Fitting a helical minibinder to a cupin domain

A protein surface built from strands and loops poses an awkward chemical problem: its polar groups are already well served by water, so a binder has to replace the hydrogen bonds it displaces while finding something nonpolar to bury. Here that surface belongs to a cupin type-2 domain-containing protein from an Acidobacteriota bacterium, and the binder is a helical chain of 80 residues. Every structure, and every judgment of whether a change helps binding, is computed rather than measured.

The target sequence is: MRYTSGSLWISDDERALRGVDPKSCRRRVATGHAGKEAEGTVQILTKVKAPRYTRPEGITSYLLASPRTCQAKHLTTTLVQLEPGGEQRVHNHTPEQVYFVLEGTGTMTVGTDTQEVGPGDCIFVPSEAPHGIRNQGQGVLRYFSAAAPAFDTSELLAQWPLGSESDEVG

The starting binder is: MDPMQAKVDELEAAIAAESDPRELMRLYFAALNALLRTENPSRETAERLRDGFAAVAGDEEDLKRHNEYLYQLVMAKIAQ

A model of the two together, with the target as the first chain:
């Protein structure tokens, strides 16, 4: 029953070295509650403070609400940015996922179906469905994603090779 | 009994009963992920799942690449 070990996404050693925890992702409220951070506090997770992962194929993922960052029990959410020509390679995982496009256009693949997507589109990815997305436009493609249940360590290792874990620097 | 092996067996049974290529691809990928999480993954099962997926995927290069990637992860675990 080691739910809080961080082994779901980052080894205990790597987690300790980064110093990133749910508290560091929260905006502190300047009130008479100085030091009251857990109970009753709105947790705001922002791109600026989020752990991020950048890959050579032109994709940066920012980890937002998740078990690691705010002790979420059932959700992993990310903000993802693809540079022009960037991509998220085809992969699969047990959690269901949605992508919600915020900016730009892209080519989304789910299964063998490929569709153009743009701002305001919500793409549902069924459990274990292979999926990927490419930015074939000239601007940045940015989307929010949410997965449920939250990703665990086994699924992270299956989809994000060891380099992913080594790229997390404070 | 390794619970992840029981999951692999369940998924292979579902594959045998399924005829929709879209669902088959999901089931094959789920089975490979489950196999990767077993304590002692079978080489024969890994080969069967890889080849079965390849037969369904046709010429979809991104899917074939991911299938091969998952297969290689299983083989690396067997070699440990």
């Amino acid at each position: 029953m080691r739910y809080t070990s961080g082994s779901l996404w980052i080894s205990d050693d790597e987690r300790a070295l980064r110093g990133v925890d749910p508290k560091s992702c929260r905006r502190r409220v300047a009130t008479g509650h100085a030091g009251k951070e857990a109970e009753g506090t709105v947790q705001i997770l922002t791109k600026v403070k989020a752990p991020r992962y950048t890959r050579p194929e032109g994709i940066t993922s920012y980890l937002l609400a998740s078990p690691r960052t705010c002790q979420a029990k059932h959700l992993t959410t990310t903000l993802v940015q693809l540079e022009p020509g960037g991509e998220q390679r085809v992969h699969n995982h047990t959690p269901e996922q949605v992508y919600f496009v915020l900016e730009g256009t892209g080519t989304m693949t789910v299964g063998t179906d490929t569709q153009e997507v743009g701002p305001g589109d919500c793409i549902f990815v069924p459990s274990e469905a292979p999926h990927g997305i490419r930015n074939q436009g000239q601007g940045v493609l940015r989307y929010f994603s949410a997965a449920a249940p939250a990703f665990d360590t086994s699924e992270l290792l299956a989809q994000w090779p060891l380099g992913s874990e080594s790229d997390e620097v404070g | 009994m390794d619970p992840m092996q029981a999951k692999v067996d369940e998924l292979e049974a579902a594959i045998a009963a399924e005829s929709d290529p879209r669902e088959l691809m999901r089931l094959y990928f789920a089975a490979l992920n489950a196999l990767l999480r077993t304590e002692n993954p079978s080489r024969e099962t890994a080969e069967r799942l890889r080849d079965g997926f390849a037969a369904v995927a046709g010429d979809e290069e991104d899917l074939k690449r991911h299938n091969e990637y998952l297969y290689q992860l299983v083989m690396a675990k067997i070699a440990q």

The first mutant changes Arg37 to Tyr in binder helix 2, which is predicted to be unfavorable for binding. A positive charge gives way to an aromatic ring, but neither the start nor the mutant docks convincingly, so there are no reliable contacts to explain it.

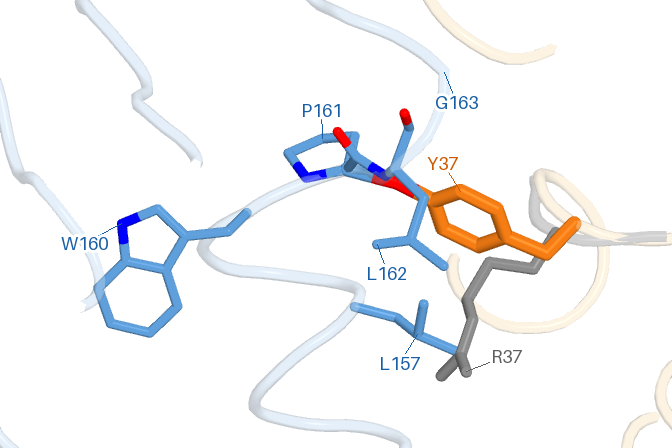
Arg37 to Tyr near target Leu157, Trp160 and Pro161, with the old binder overlaid on the new pose, the old side chain gray, the new orange and target residues blue. Throughout, dashed lines are the polar contacts of just the one model drawn; only those that persist from model to model count as bonds in the text.

With Arg22 to Ile in helix 2 and Leu70 to Pro in helix 4, we likely have a poorer binder than the start. The placement stays uncertain. Proline tends to break helices, a plausible cause, though the two changes cannot be separated.

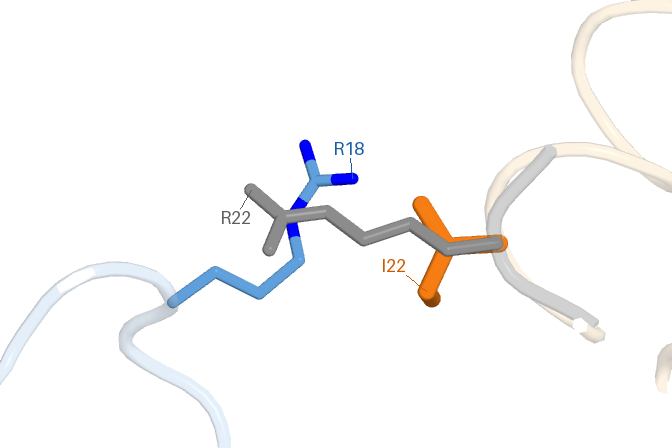
Arg22 to Ile near target Arg18, with the old binder overlaid on the new pose.

Changing Leu70 to Met likely makes the binder neither tighter nor looser. One helix-friendly hydrophobic residue replaces another, and the docking remains unresolved.

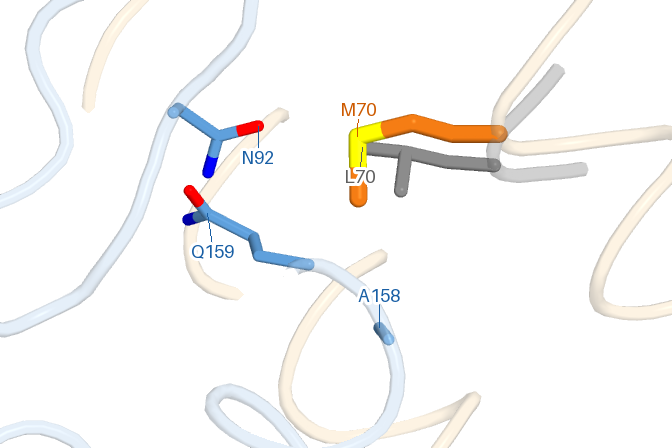
Leu70 to Met beside target Asn92, Ala158 and Gln159.

The modeled complex suggests that Phe29 to Arg, in helix 2, loosens binding. Trading a broad nonpolar ring for a charge may remove useful surface, but without a trustworthy pose that is a guess.

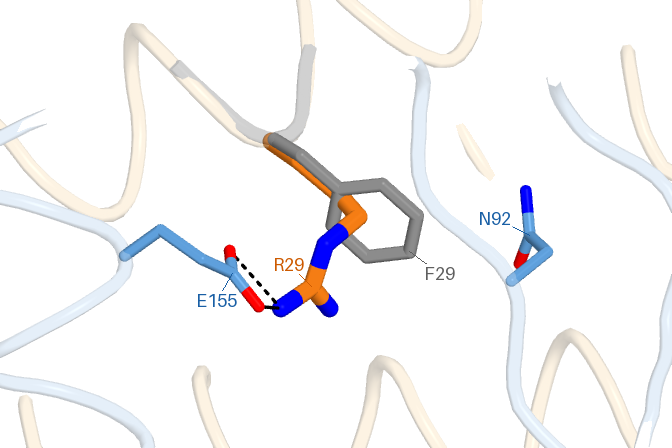
Phe29 to Arg near target Asn92 and Glu155, with the old binder overlaid on the new pose.

With Glu60 to His, in the loop before helix 4, predicted binding improves. The binder now has a credible pose, with the imidazole resting against target Thr112. Shedding a negative charge may also help, since Asp113 follows that threonine. His60 is kept, making this the best design so far.

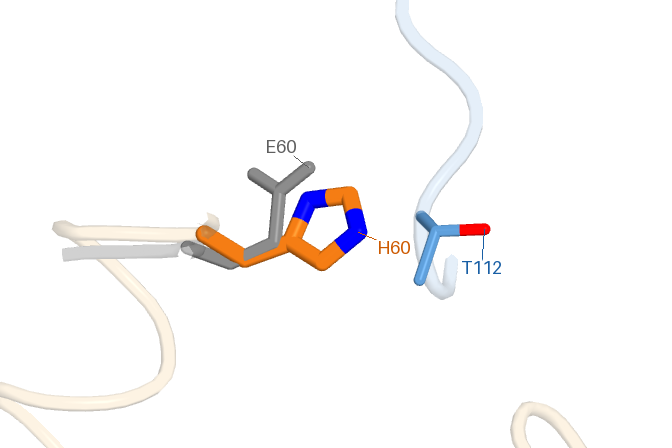
Glu60 to His beside target Thr112.

Arg22 to Gln is computed to be unfavorable. The arginine only grazes target Thr112, whereas the glutamine hydrogen-bonds to it, and binder Arg37 gains a salt bridge to target Glu155. However, binder Asn33 loses its hydrogen bonds to target Glu128 and Glu155, and binder Leu36 leaves target Gln159. Those losses may outweigh the local gain.

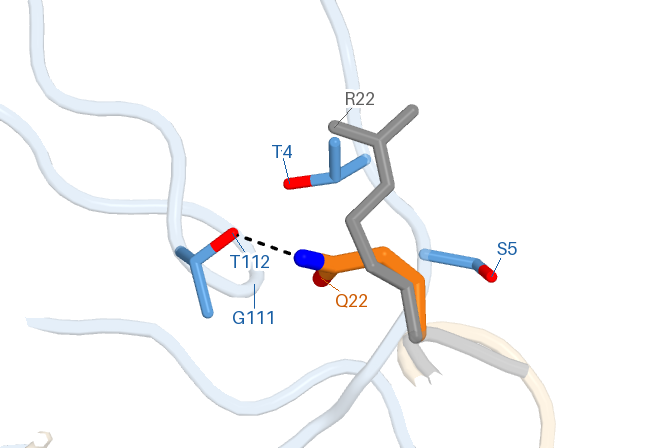
Arg22 to Gln near target Gly111 and Thr112, with the old binder overlaid on the new pose.

Leu36 to Arg in helix 2, together with Leu63 to Phe in helix 4, likely gives a poorer binder than the best design so far. Leu36 lies against target Ala158 and Gln159, while the arginine finds no lasting partner. Phe63 extends the leucine's contact with target Pro130 to Val90, Thr109, Gly111 and Thr112, but the pose shifts and binder Asn33 loses its hydrogen bonds to target Glu128, Glu155 and Gln159. Either change could be responsible.

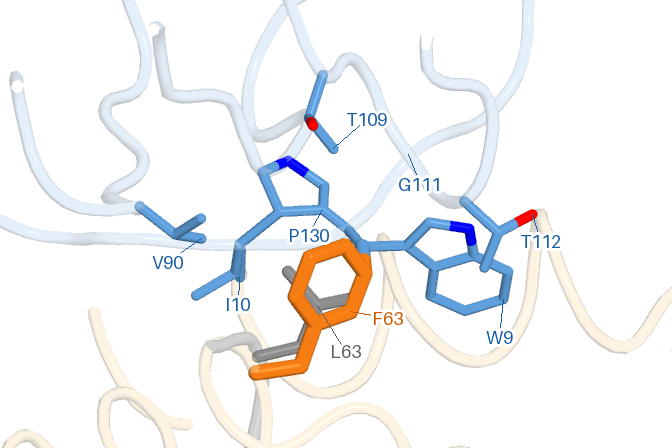
Leu63 to Phe among target Val90, Thr109, Gly111, Thr112 and Pro130, with the old binder overlaid on the new pose.

Leu36 to Asp likely makes the binder far looser. The leucine's contact with target Ala158 and Gln159 goes, along with any dependable docking. Aspartate is costly to take out of water, is poor in helices and would sit near target Glu155, any of which could matter.

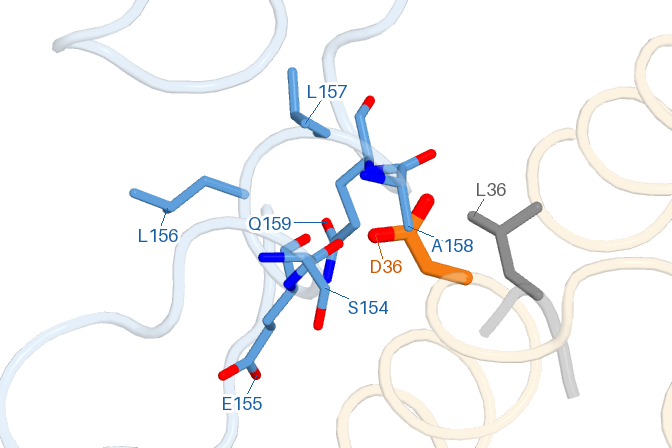
Leu36 to Asp near target Glu155, Ala158 and Gln159, with the mutant overlaid on the earlier pose.

The model suggests that Arg37 to Met, with Tyr69 to Gln in helix 4, greatly loosens binding. In the best design so far, Arg37 forms a salt bridge with target Asp152 and leans on Glu155, while Tyr69 hydrogen-bonds to the backbone of target Gln159. Methionine has no charge, glutamine has less reach, and the mutant has no settled placement.

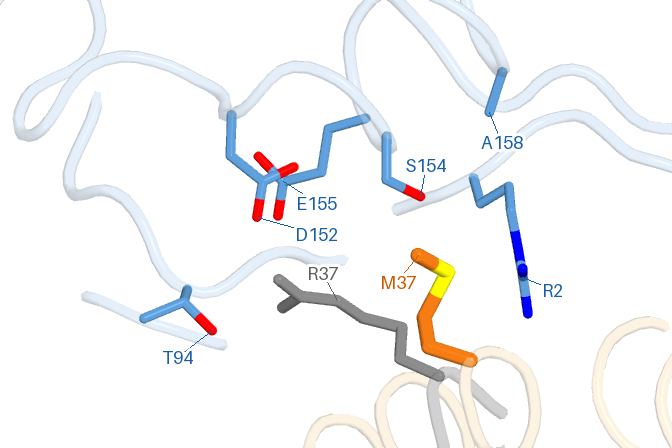
Arg37 to Met near target Asp152, Glu155 and Ala158.

With Arg37 to Asn and Tyr69 to Phe, expected binding suffers badly, and the pose again becomes uncertain. Phenylalanine keeps the ring but lacks the hydroxyl. Both of these double mutants remove the charge at 37 and the tyrosine's hydrogen-bonding group together, so we cannot say which loss matters more.

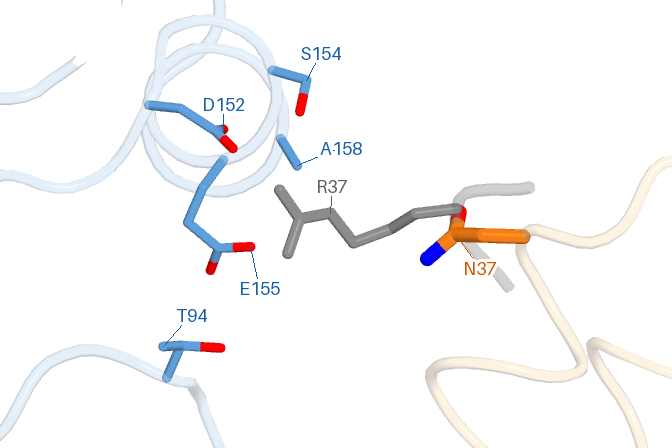
Arg37 to Asn near target Asp152, Ser154 and Glu155.

Arg22 to Gln, paired with Phe53 to Leu in helix 3, is predicted to be favorable. Where arginine just brushes the target, Gln22 lies over Gly111 and hydrogen-bonds to Thr112, including its backbone, and to the backbone of Val110. An amide suits such a turn because it both donates and accepts. Binder Met25 gains contact with target Pro130, and binder Arg26 with Ser127, while Asn33 lets go of target Glu155, and Leu36 of Ala158 and Gln159.

Neither Phe53 nor Leu53 holds a steady contact with the target. Since Gln22 alone was unfavorable, I suspect the smaller residue at 53 adjusts how the helices sit, although Leu53 is never tested by itself. Both changes carry forward.

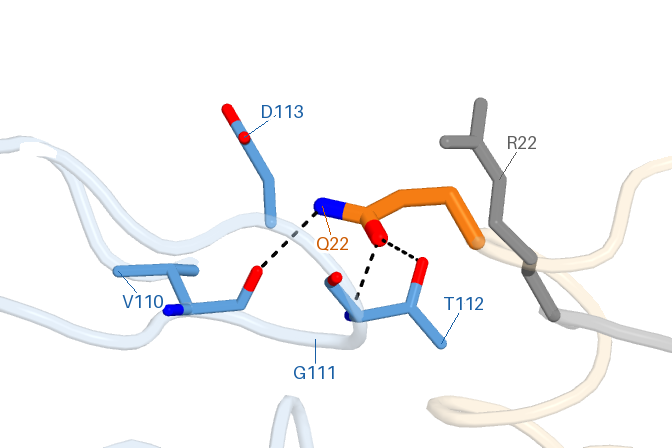
Arg22 to Gln beside target Val110, Gly111, Thr112 and Asp113.

Asn33 to Ser with Arg37 to Lys, both in helix 2, likely yields a better binder than the best design so far. The hydrogen bond from position 33 moves from target Glu128 to Asn92. Arg37, by now paired with target Glu155, becomes a lysine with no persistent contact, so that salt bridge appears dispensable here. The shorter serine may fit the loop better, but the credit belongs to the pair, and both are kept.

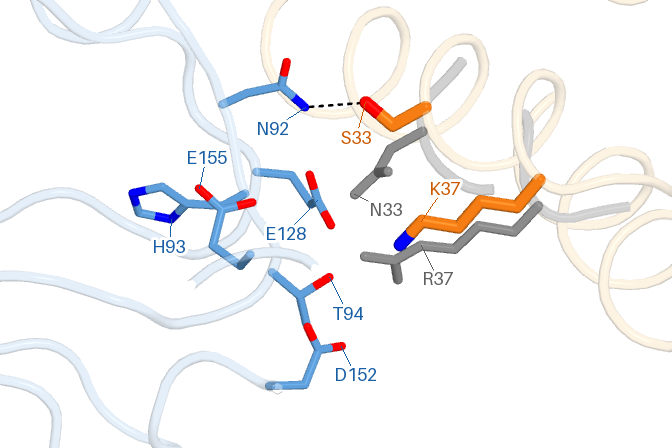
Asn33 to Ser and Arg37 to Lys near target Asn92, Glu128, Asp152 and Glu155.

Ala30 to Glu in helix 2, with Leu63 to Glu, likely makes the binder much looser. Ala30 touches target Glu128 and Leu63 covers Thr112 and Pro130; with the glutamates, no reliable pose remains. One would face a like charge and the other would put a carboxylate on a largely nonpolar patch, so either could be at fault.

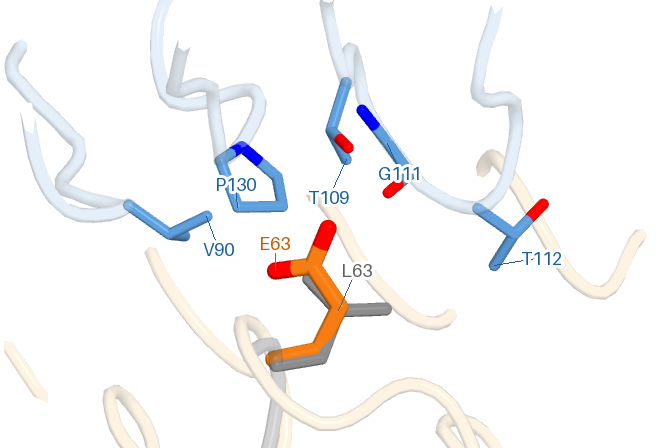
Leu63 to Glu near target Val90, Thr112 and Pro130, with the mutant overlaid on the earlier pose.

The modeled complex suggests that Met25 to Ile, in helix 2, tightens binding. Both side chains sit against target Gly111, Thr112 and Pro130, so the stiffer, branched isoleucine may simply fill the space better. Binder His60 gains contact with target Thr109, while the backbone of binder Phe29 loses a hydrogen bond to Asn92. Ile25 joins the best design so far.

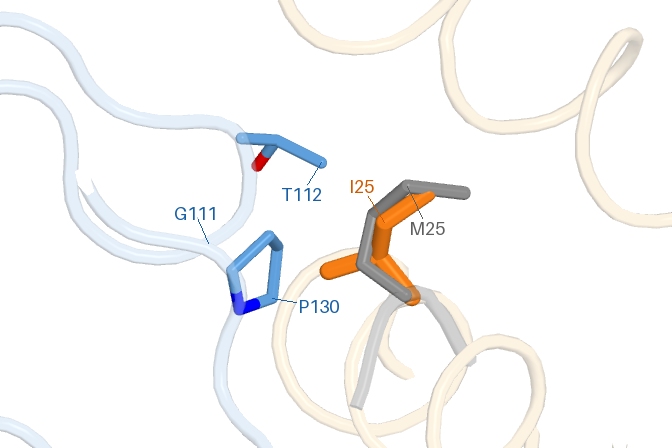
Met25 to Ile against target Gly111, Thr112 and Pro130.

With Asp9 to Asn, in helix 1, predicted binding is essentially unaffected. Neither residue engages the target, which probably explains why the charge matters little. Asp9 stays.

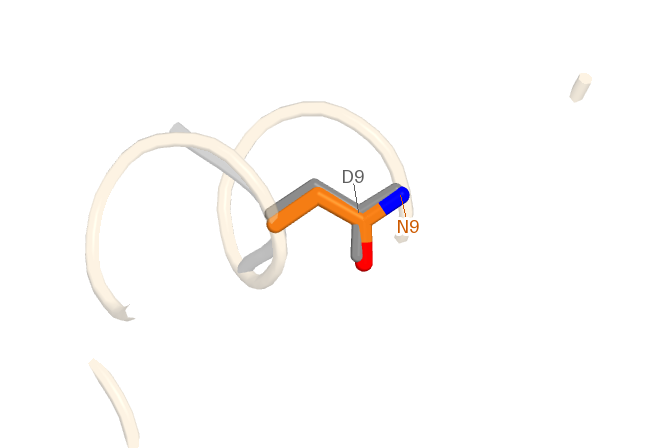
Asp9 to Asn, with no target residue close enough to draw.

Ala30 to His is computed to be about neutral. The histidine rests against target Glu128 just as the alanine does, so there seems to be room for a larger residue but little to gain. Ala30 stays.

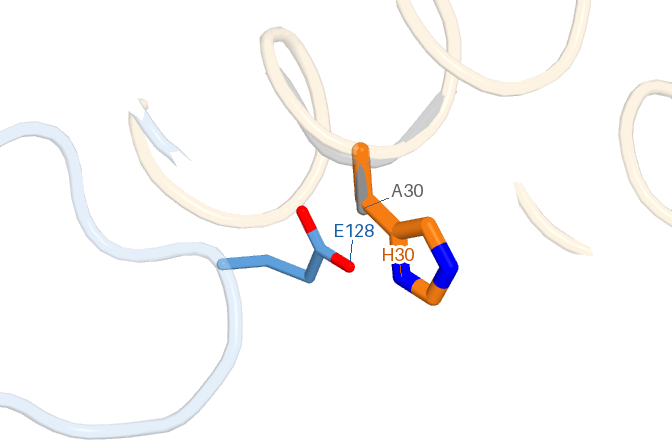
Ala30 to His beside target Glu128.

Asp62 to Glu with Leu70 to Gln, both in helix 4, likely gives a poorer binder than the best design so far. Glu62 still touches target Val90 and remains near the like charge of Glu87, but lacks the aspartate's salt bridge to Arg134. Gln70 hydrogen-bonds to target Asn92, which the leucine only skims, while binder His60 loses its packing against Thr109. The lost salt bridge is a plausible cause, though it is not isolated.

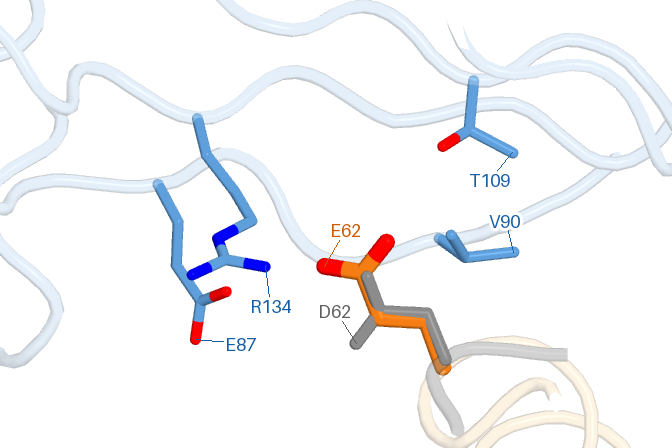
Asp62 to Glu among target Glu87, Val90, Thr109 and Arg134.

The best design overall is therefore the Met25 to Ile mutant, which also carries Gln22, Ser33, Lys37, Leu53 and His60. It is predicted to bind far better than the start, with a confidently modeled interface.

Its sequence is: MDPMQAKVDELEAAIAAESDPQELIRLYFAALSALLKTENPSRETAERLRDGLAAVAGDHEDLKRHNEYLYQLVMAKIAQ

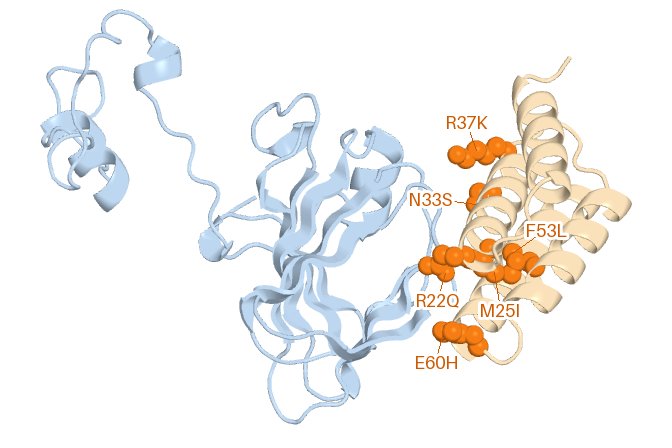
The final complex, with the target pale blue, the binder pale orange and side chains that differ from the start as orange spheres.

For this target, the predictions favor a compact nonpolar cluster ringed by hydrogen bonds, supplied by helices 2 and 4 and the loop at position 60. Binder Ile25, Phe29 and Leu63 converge on target Pro130, with Ile25 and Leu63 also covering Thr112. Around them, the target's turn from Val110 to Thr112 takes the amide of Gln22, favored only alongside Leu53, and His60 hydrogen-bonds to target Thr109 and Thr114. Binder Arg26 bonds to the backbone of target Ser127, and a small alanine suffices against Glu128. Ser33 and His66 both bond to target Asn92, with His66 also reaching the backbone of Val90, and the short acid Asp62 pairs with target Arg134. Some like charges remain unresolved: binder Asp62 lies near target Glu87, and binder Arg65 near Arg89 and Arg134.

The predictions argue against arginine at 29, aspartate at 36 and glutamate at 60. Less certainly, because the changes came in pairs, they discourage acids at 30 and 63, proline at 70, a longer acid at 62, and removing the charge at 37 along with the tyrosine at 69. They also suggest that a new hydrogen bond is worth having only if the rest of the interface stays well seated.